# A helical minibinder against a gluconate 2-dehydrogenase subunit 3 family protein

A methionine on one of the target's helices stood out at this site, its flexible, greasy side chain meeting both of the binder's first two helices. The target was a gluconate 2-dehydrogenase subunit 3 family protein from Chloroflexota, possibly a single domain of it, and the binder had 77 residues. Every structure and outcome here is a computer prediction, and none was measured.

Target: MSDAPAALDDQDFMDALFDLVIPPSASGELPGAGALGLSAAVATALQADPLLGPLVEAGVQAVREAALTQHPEGLPSMTPQAGTKVIEAQLNSSHPLLIMGLARYLYAAYYQHPRILEGIGELPRPPFPEGFDVEETDAGLLEKLQARRKTL

Starting binder: SELVDSYFDNLVLAAGDDEVVRRALRFFPISLMKMLPPEVVKEVQRSYKRKAKKSGLSERLKKRLIELIDEVFDSFA

Computed backbone of the complex, before any changes:
């Protein structure tokens, strides 16, 4: 019986994965997705999704296991280049939709986060309870961000 | 189909951060795209560019997103 948590519940692993999907901005103004404490909310949303939950769970488990075969401390200890190759190997073999499925909840959580909204010139009036509700992926959020980014 | 459409929305959210957009497009299932007829790959590329043009992004960001879509899709050779 393994003492290790399932990959979705492994915060260090998921945070490292998130940083590979949404890395820190080139300017350094915006943190990577792994630095915002998003893993619990994203895991909860995925576990509540009967279609994407199993798909992403299997995929992140495969990424975690593959990373451990290459580095004893797994994905958090790997360079971004090496970690990206692990992800791509899974996308090119057994888990092609892993990142598309994960991104549905990860991007919503990231771009609703007050730190990110402030970084792109958005002041998040009462977004915190509602902004972290990844179960309500919101086309309206997309339109709001699009409208505000028009000035860029 | 719906997942592919939802994934495009992520590109719009990331617009202005070229590296995030490139990573989103790089993680697209490239091996599956290589197995498809060239006309189907072109149709996906055209669909994404059309969605970018219809987005609410500024004209500068629309142009940049379209450039990155072409950059990545053209690399699928």
């Amino acid at each position: 019986m393994s003492d290790a948590p399932a990959a979705l519940d492994d915060q260090d692993f998921m945070d490292a994965l998130f940083d590979l999907v949404i890395p820190p901005s080139a300017s350094g103004e915006l943190p990577g997705a792994g630095a915002l404490g998003l893993s619990a909310a994203v895991a909860t949303a995925l576990q509540a999704d009967p279609l994407l939950g199993p798909l992403v769970e299997a995929g992140v488990q495969a990424v975690r296991e593959a990373a451990l075969t290459q580095h004893p401390e797994g994905l958090p200890s790997m360079t971004p280049q090496a970690g990206t190759k692990v992800i791509e190997a899974q996308l090119n073999s057994s888990h092609p939709l892993l990142i598309m499925g994960l991104a549905r909840y990860l991007y919503a959580a990231y771009y609703q986060h007050p730190r990110i909204l402030e970084g792109i010139g958005e002041l998040p009036r009462p977004p915190f309870p509602e902004g972290f509700d990844v179960e309500e992926t919101d086309a309206g959020l997309l339109e709001k961000l699009q409208a505000r980014r028009k000035t860029l | 189909s719906e997942l592919v459409d939802s994934y495009f929305d992520n590109l719009v959210l990331a617009a202005g951060d070229d590296e995030v957009v490139r990573r989103a497009l790089r993680f697209f299932p490239i091996s599956l795209m290589k197995m498809l007829p060239p006309e189907v790959v072109k149709e996906v590329q055209r669909s994404y560019k059309r969605k970018a043009k219809k987005s609410g992004l500024s004209e500068r960001l629309k142009k940049r997103l379209i450039e990155l879509i072409d950059e990545v899709f053209d690399s699928f050779a």

That methionine was the target's M100. Nearby, binder helix 1 ran past target Y107 and Y111, while F27 on binder helix 2 lay among target T84, I87, E88, L91 and I99. Each round made one replacement in the running best, initially the starting binder.

## Helix 2, the tyrosine patch and the loops

The first round tried M33R, at a helix 2 methionine with no lasting target contact. Predicted engagement of the target stayed about the same, and M33 was kept. The binder repositioned, gaining some contacts and losing another, but the arginine found no partner, which probably explains the indifference.

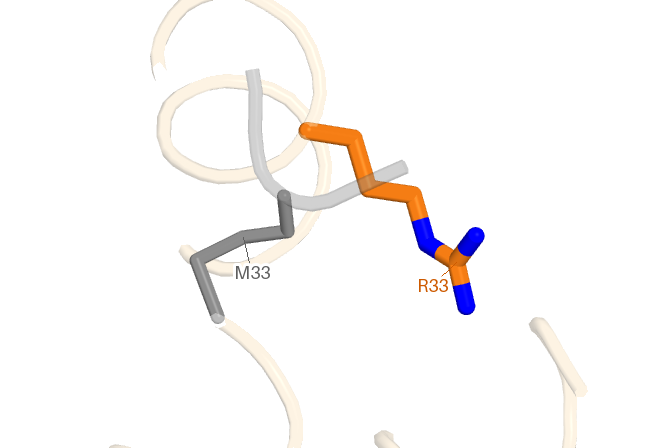
M33R, with no target residue near enough to draw; close-ups show the old side chain in gray, the new in orange and target residues in blue. Here and below, any dashes link polar atoms that lie close in one sampled model; only those that persist from model to model count as bonds in the text.

Next came L13D, replacing the helix 1 leucine that rested against target Y107 and Y111. With L13D, the binder ranked far below the running best in predicted binding, and no reliable placement emerged. A carboxylate is costly to strip of water and probably could not stand in for leucine against aromatic rings.

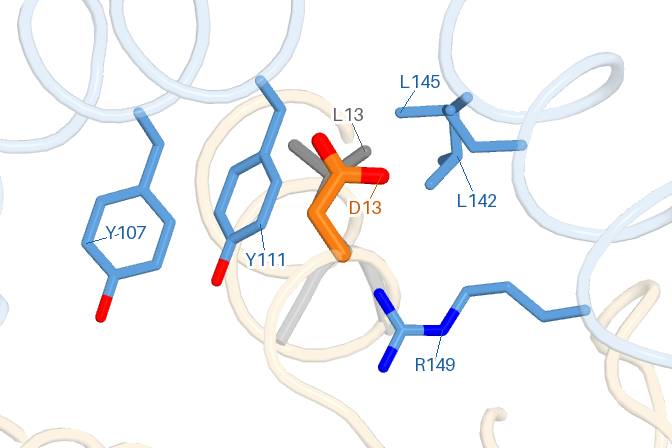
L13D overlaid on the earlier pose, with target Y107, Y111, L142, L145 and R149.

L57N changed a loop leucine that had no regular partner on the target. My read of the prediction was a loss in affinity. The binder moved, the asparagine grazed target R149 and K150, and binder N10 gained a hydrogen bond to the backbone of target A103. Those contacts did not explain the loss; perhaps the leucine supported the binder's own fold.

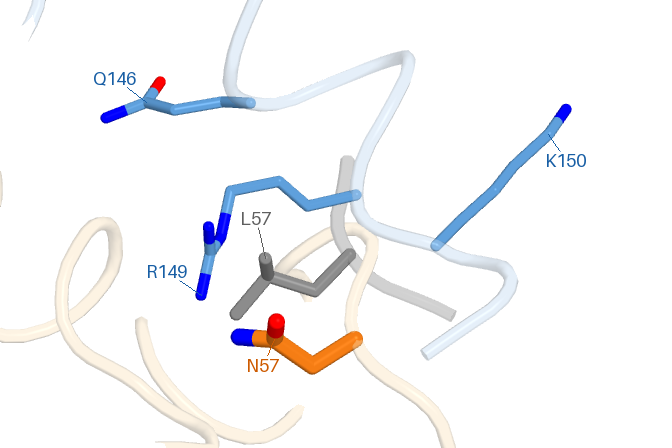
L57N with target Q146, R149 and K150.

L13N returned to the leucine on the target's Y107 and Y111. Modelled engagement waned sharply, again without a dependable pose. Since the neutral amide fared as poorly as the acid, the likely problem was losing hydrophobic contact, more than adding charge.

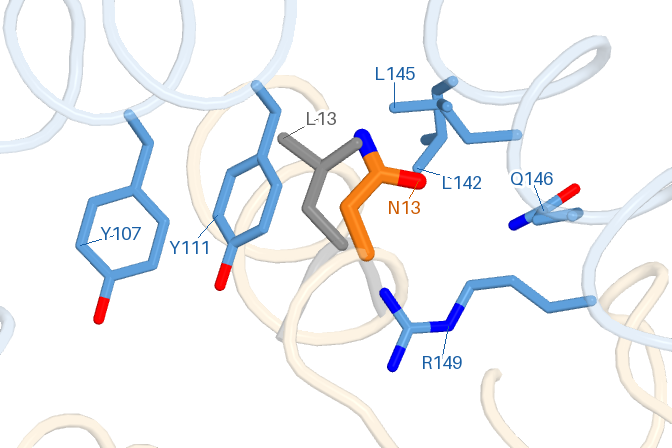
L13N overlaid on the earlier pose, with target Y107, Y111, L142, L145 and R149.

P29D replaced a helix 2 proline that made no consistent target contact. The variant fell far below the running best as a predicted binder and could not be placed with confidence. Aspartate is a poor helix former, and its charge may also have been unwelcome near target P96 and M100.

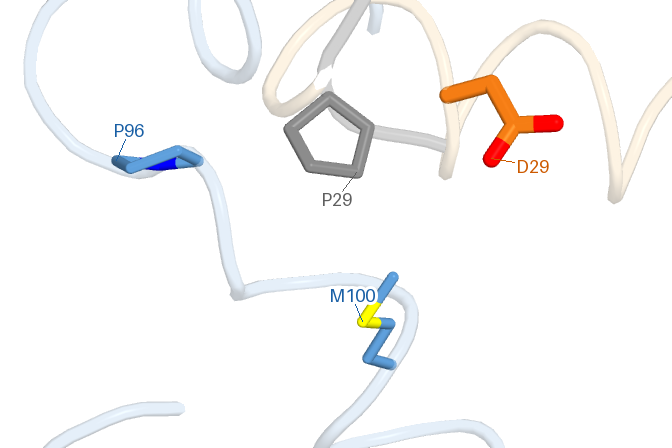
P29D overlaid on the earlier pose, with target P96 and M100.

D17W altered a loop aspartate that brushed target S25 and R149. Here I read a large loss in expected affinity. With no trustworthy pose, I could only guess that the indole was too bulky, or that the loop needed its aspartate.

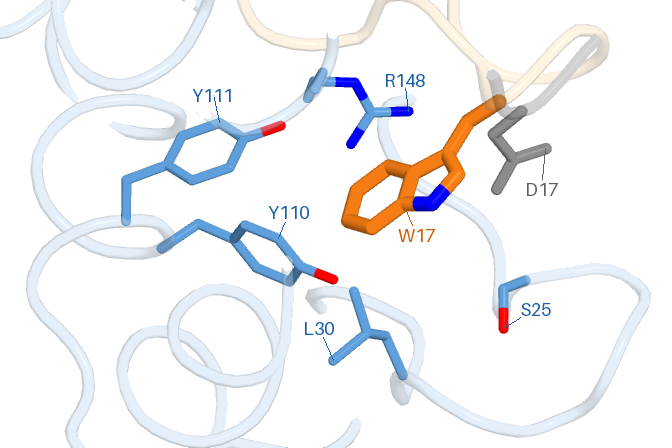
D17W with target S25, L30, Y110, Y111 and R148.

## Helix 2 and the loop near the target's C-terminal end

A24L enlarged a helix 2 alanine that just reached target Y107. Computed engagement weakened, and the alanine stayed. The leucine did settle against Y107, but the binder shifted, suggesting there was too little room for it.

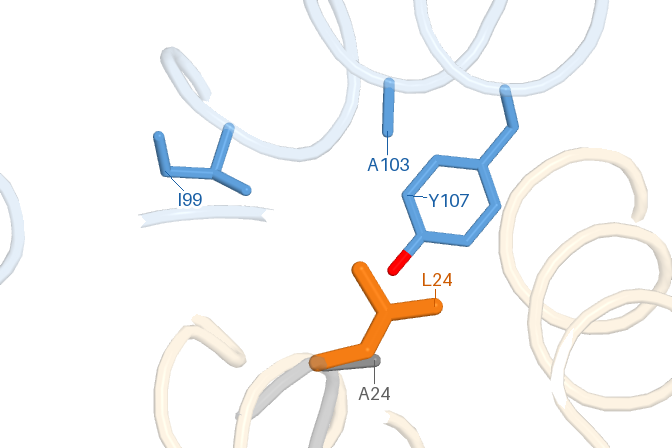
A24L with target I99, A103 and Y107.

E19T replaced a helix 2 glutamate in marginal contact with target P23. With E19T, the binder ranked higher in predicted binding and became the running best. In the adjusted pose, threonine lay against P23 and binder D17 met target S25. A short, uncharged side chain with a methyl group probably suited the proline ring better.

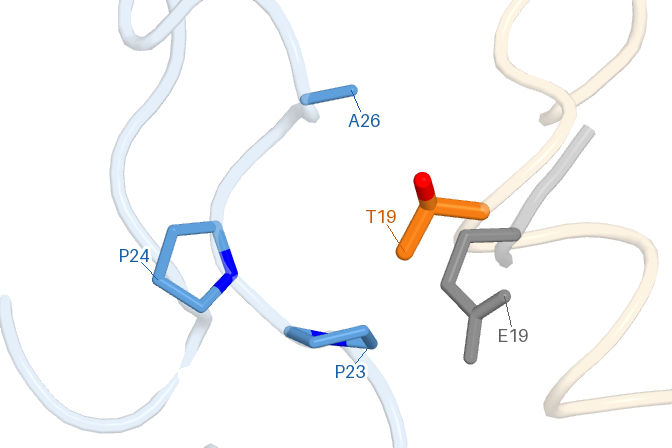
E19T with target P23, P24 and A26.

L57E revisited the loop leucine that lacked a regular target partner. The prediction pointed to a large loss in affinity. The glutamate only skimmed target K144, and the binder moved: F27 and P29 found new contacts, but I30 left target E88, L91 and N92. Both polar replacements at 57 had now disturbed the pose, consistent with a structural role for leucine.

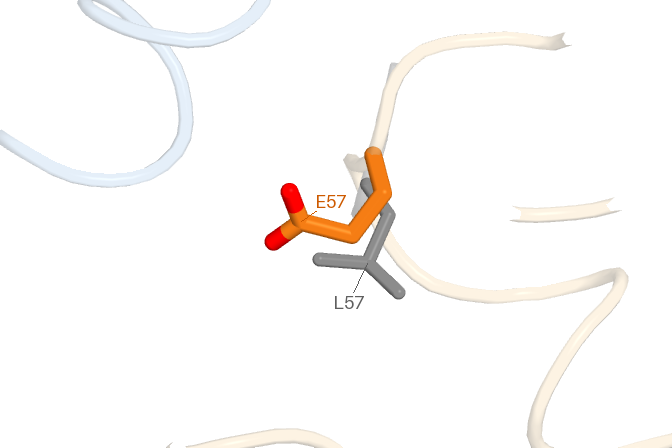
L57E, with the old binder overlaid on the new pose and no target residue near enough to draw.

## The methionine and its helical neighbors

F28L changed the helix 2 phenylalanine lying against target M100. Predicted engagement intensified greatly, and the replacement joined E19T in the running best. Leucine kept the M100 contact, while binder Y7 picked up target I99, a contact also seen in the starting model. The smaller side chain may have let both helices seat better around the methionine.

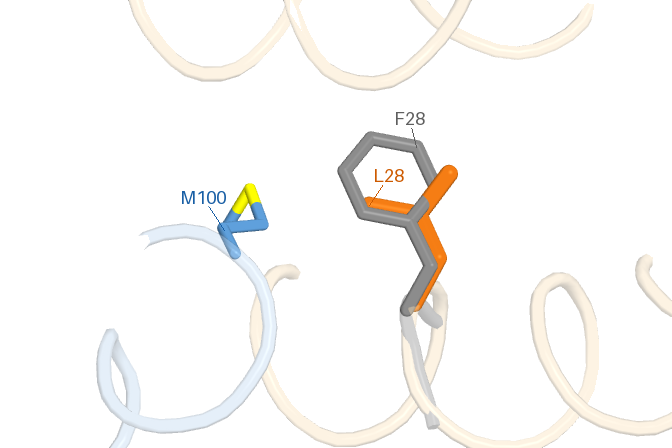
F28L with target M100.

P29V again replaced the proline with no consistent target contact. The variant ranked above the running best as a predicted binder and was carried forward. Valine found no partner either; binder R60 gained a hydrogen bond to the backbone of target L152, while D17, T19 and R23 lost contacts. I suspect that restoring a backbone NH steadied helix 2, without the charge that aspartate had brought.

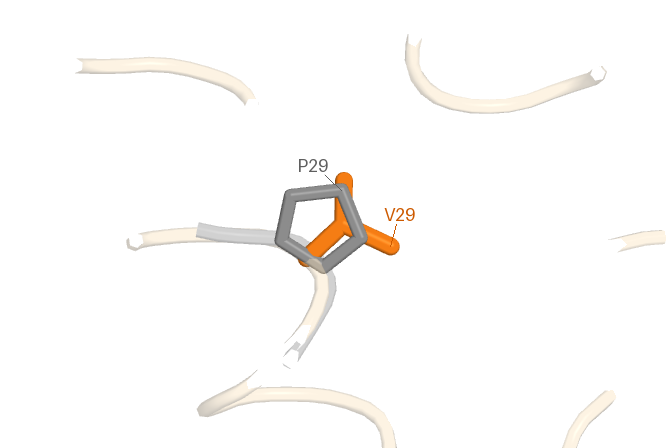
P29V, with no target residue near enough to draw.

R26N removed the helix 2 arginine that leaned on target E88 and formed a salt bridge with it. I read no real difference in expected affinity, so R26 stayed. Asparagine lost touch with the target, and binder R60's hydrogen bond lapsed too. The salt bridge was probably worth little, as is common when water competes for both charges.

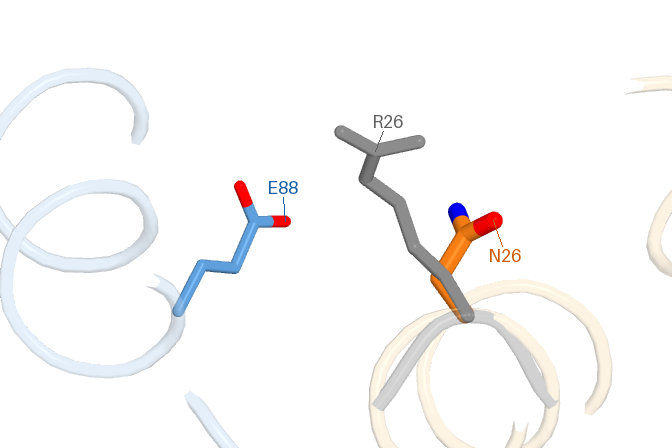
R26N with target E88.

A24F put a ring in place of the alanine at the edge of target Y107. Modelled engagement waned. Phenylalanine reached target A103 and Y107, but binder V4 lost target M100, and binder V20 lost target I22 and Y107. Like leucine before it, the larger residue seemed to act as a wedge.

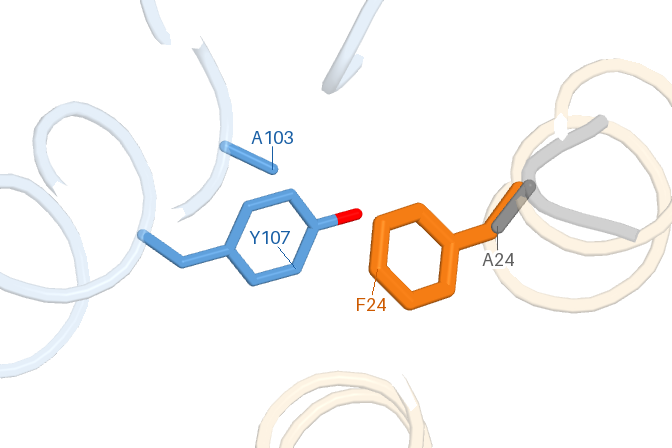
A24F with target A103 and Y107.

## The target's C-terminal edge and the P96 region

L61D replaced a helix 4 leucine that grazed target R149. The variant ranked alongside the running best in predicted binding and was not adopted. Aspartate formed no lasting pair with that arginine, binder F27 lost target T84, and binder R60 lost its hydrogen bond. Position 61 appeared to be peripheral.

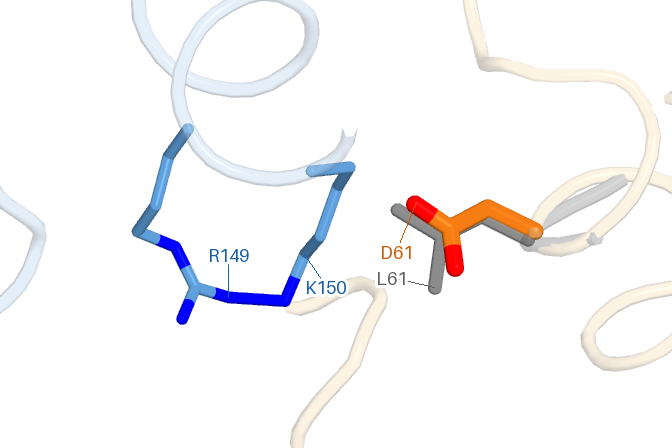
L61D with target R149 and K150.

S55N changed a loop serine in faint contact with target Q146. My read was essentially unchanged predicted affinity, and the serine stayed. Asparagine made no persistent contact and binder R60's bond vanished again, so neither interaction seemed to contribute much.

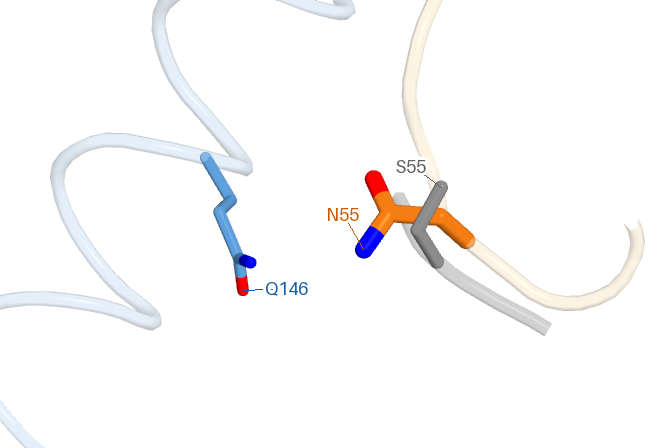
S55N with target Q146.

R60V removed that helix 4 arginine, hydrogen-bonded to the backbone of target L152. Computed engagement persisted about unchanged, and R60 was retained. The binder shifted and valine stayed clear of the target. The bond looked dispensable, making it an unlikely source of the earlier P29V gain.

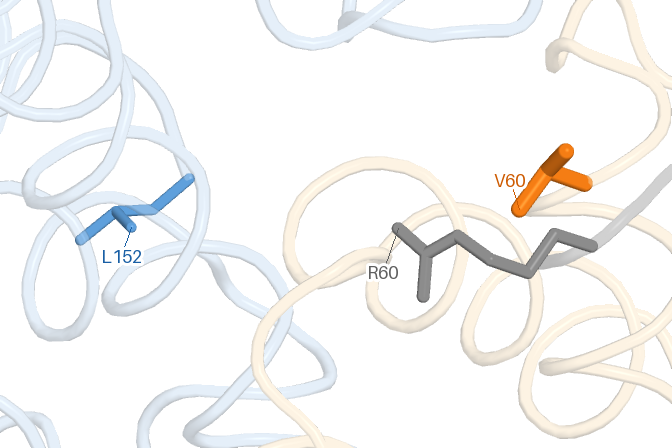
R60V with target L152.

S31N replaced the helix 2 serine that hydrogen-bonded to the backbone of target P96. With S31N, the binder ranked below the running best in predicted binding. Asparagine kept the bond and also pressed against target P96 and M100, while binder R60's bond was lost. That loss had been tolerated before, so crowding a polar amide into a hydrophobic spot seemed the likelier cause.

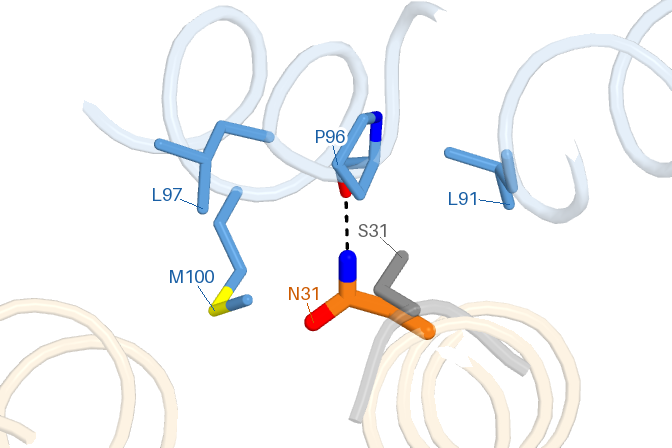
S31N with target L91, P96, L97 and M100.

## The interface as a whole

The best design carried E19T/F28L/P29V. It ranked far above the start in predicted binding, with a confidently modelled interface.

Final binder: SELVDSYFDNLVLAAGDDTVVRRALRFLVISLMKMLPPEVVKEVQRSYKRKAKKSGLSERLKKRLIELIDEVFDSFA

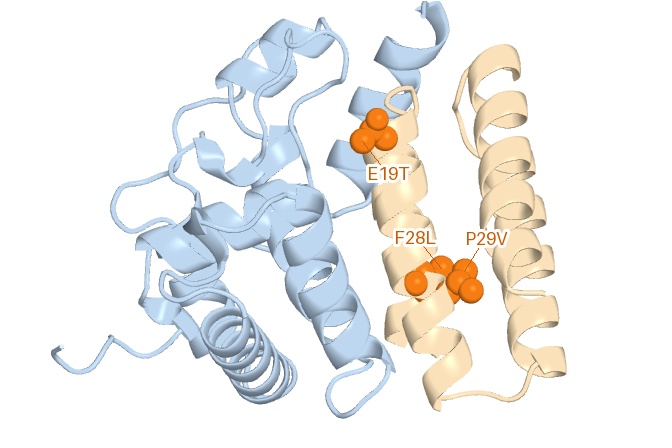
The final complex, with the target in pale blue, the binder in pale orange and side chains that differ from the start as orange spheres.

The predictions favored a snug hydrophobic core. Binder L13 covered target Y107, Y111, L142 and L145, and tolerated neither polar replacement. Around target M100, leucine did much better than phenylalanine at binder position 28. Binder L3, V4 and Y7 completed that cluster, and F27 and I30 covered the patch around target L91, though these were never varied.

Small residues were preferred beside the core: alanine at 24, serine at 31 and threonine over glutamate at 19. Valine at 29 and leucine at 57 mattered without steady target contact, probably through the binder's shape, whereas the polar links from R26 and R60 counted for little. The predictions argued against polar residues at 13 or 57, aspartate at 29, tryptophan at 17 and extra bulk at 24 or 31, even where it added contacts.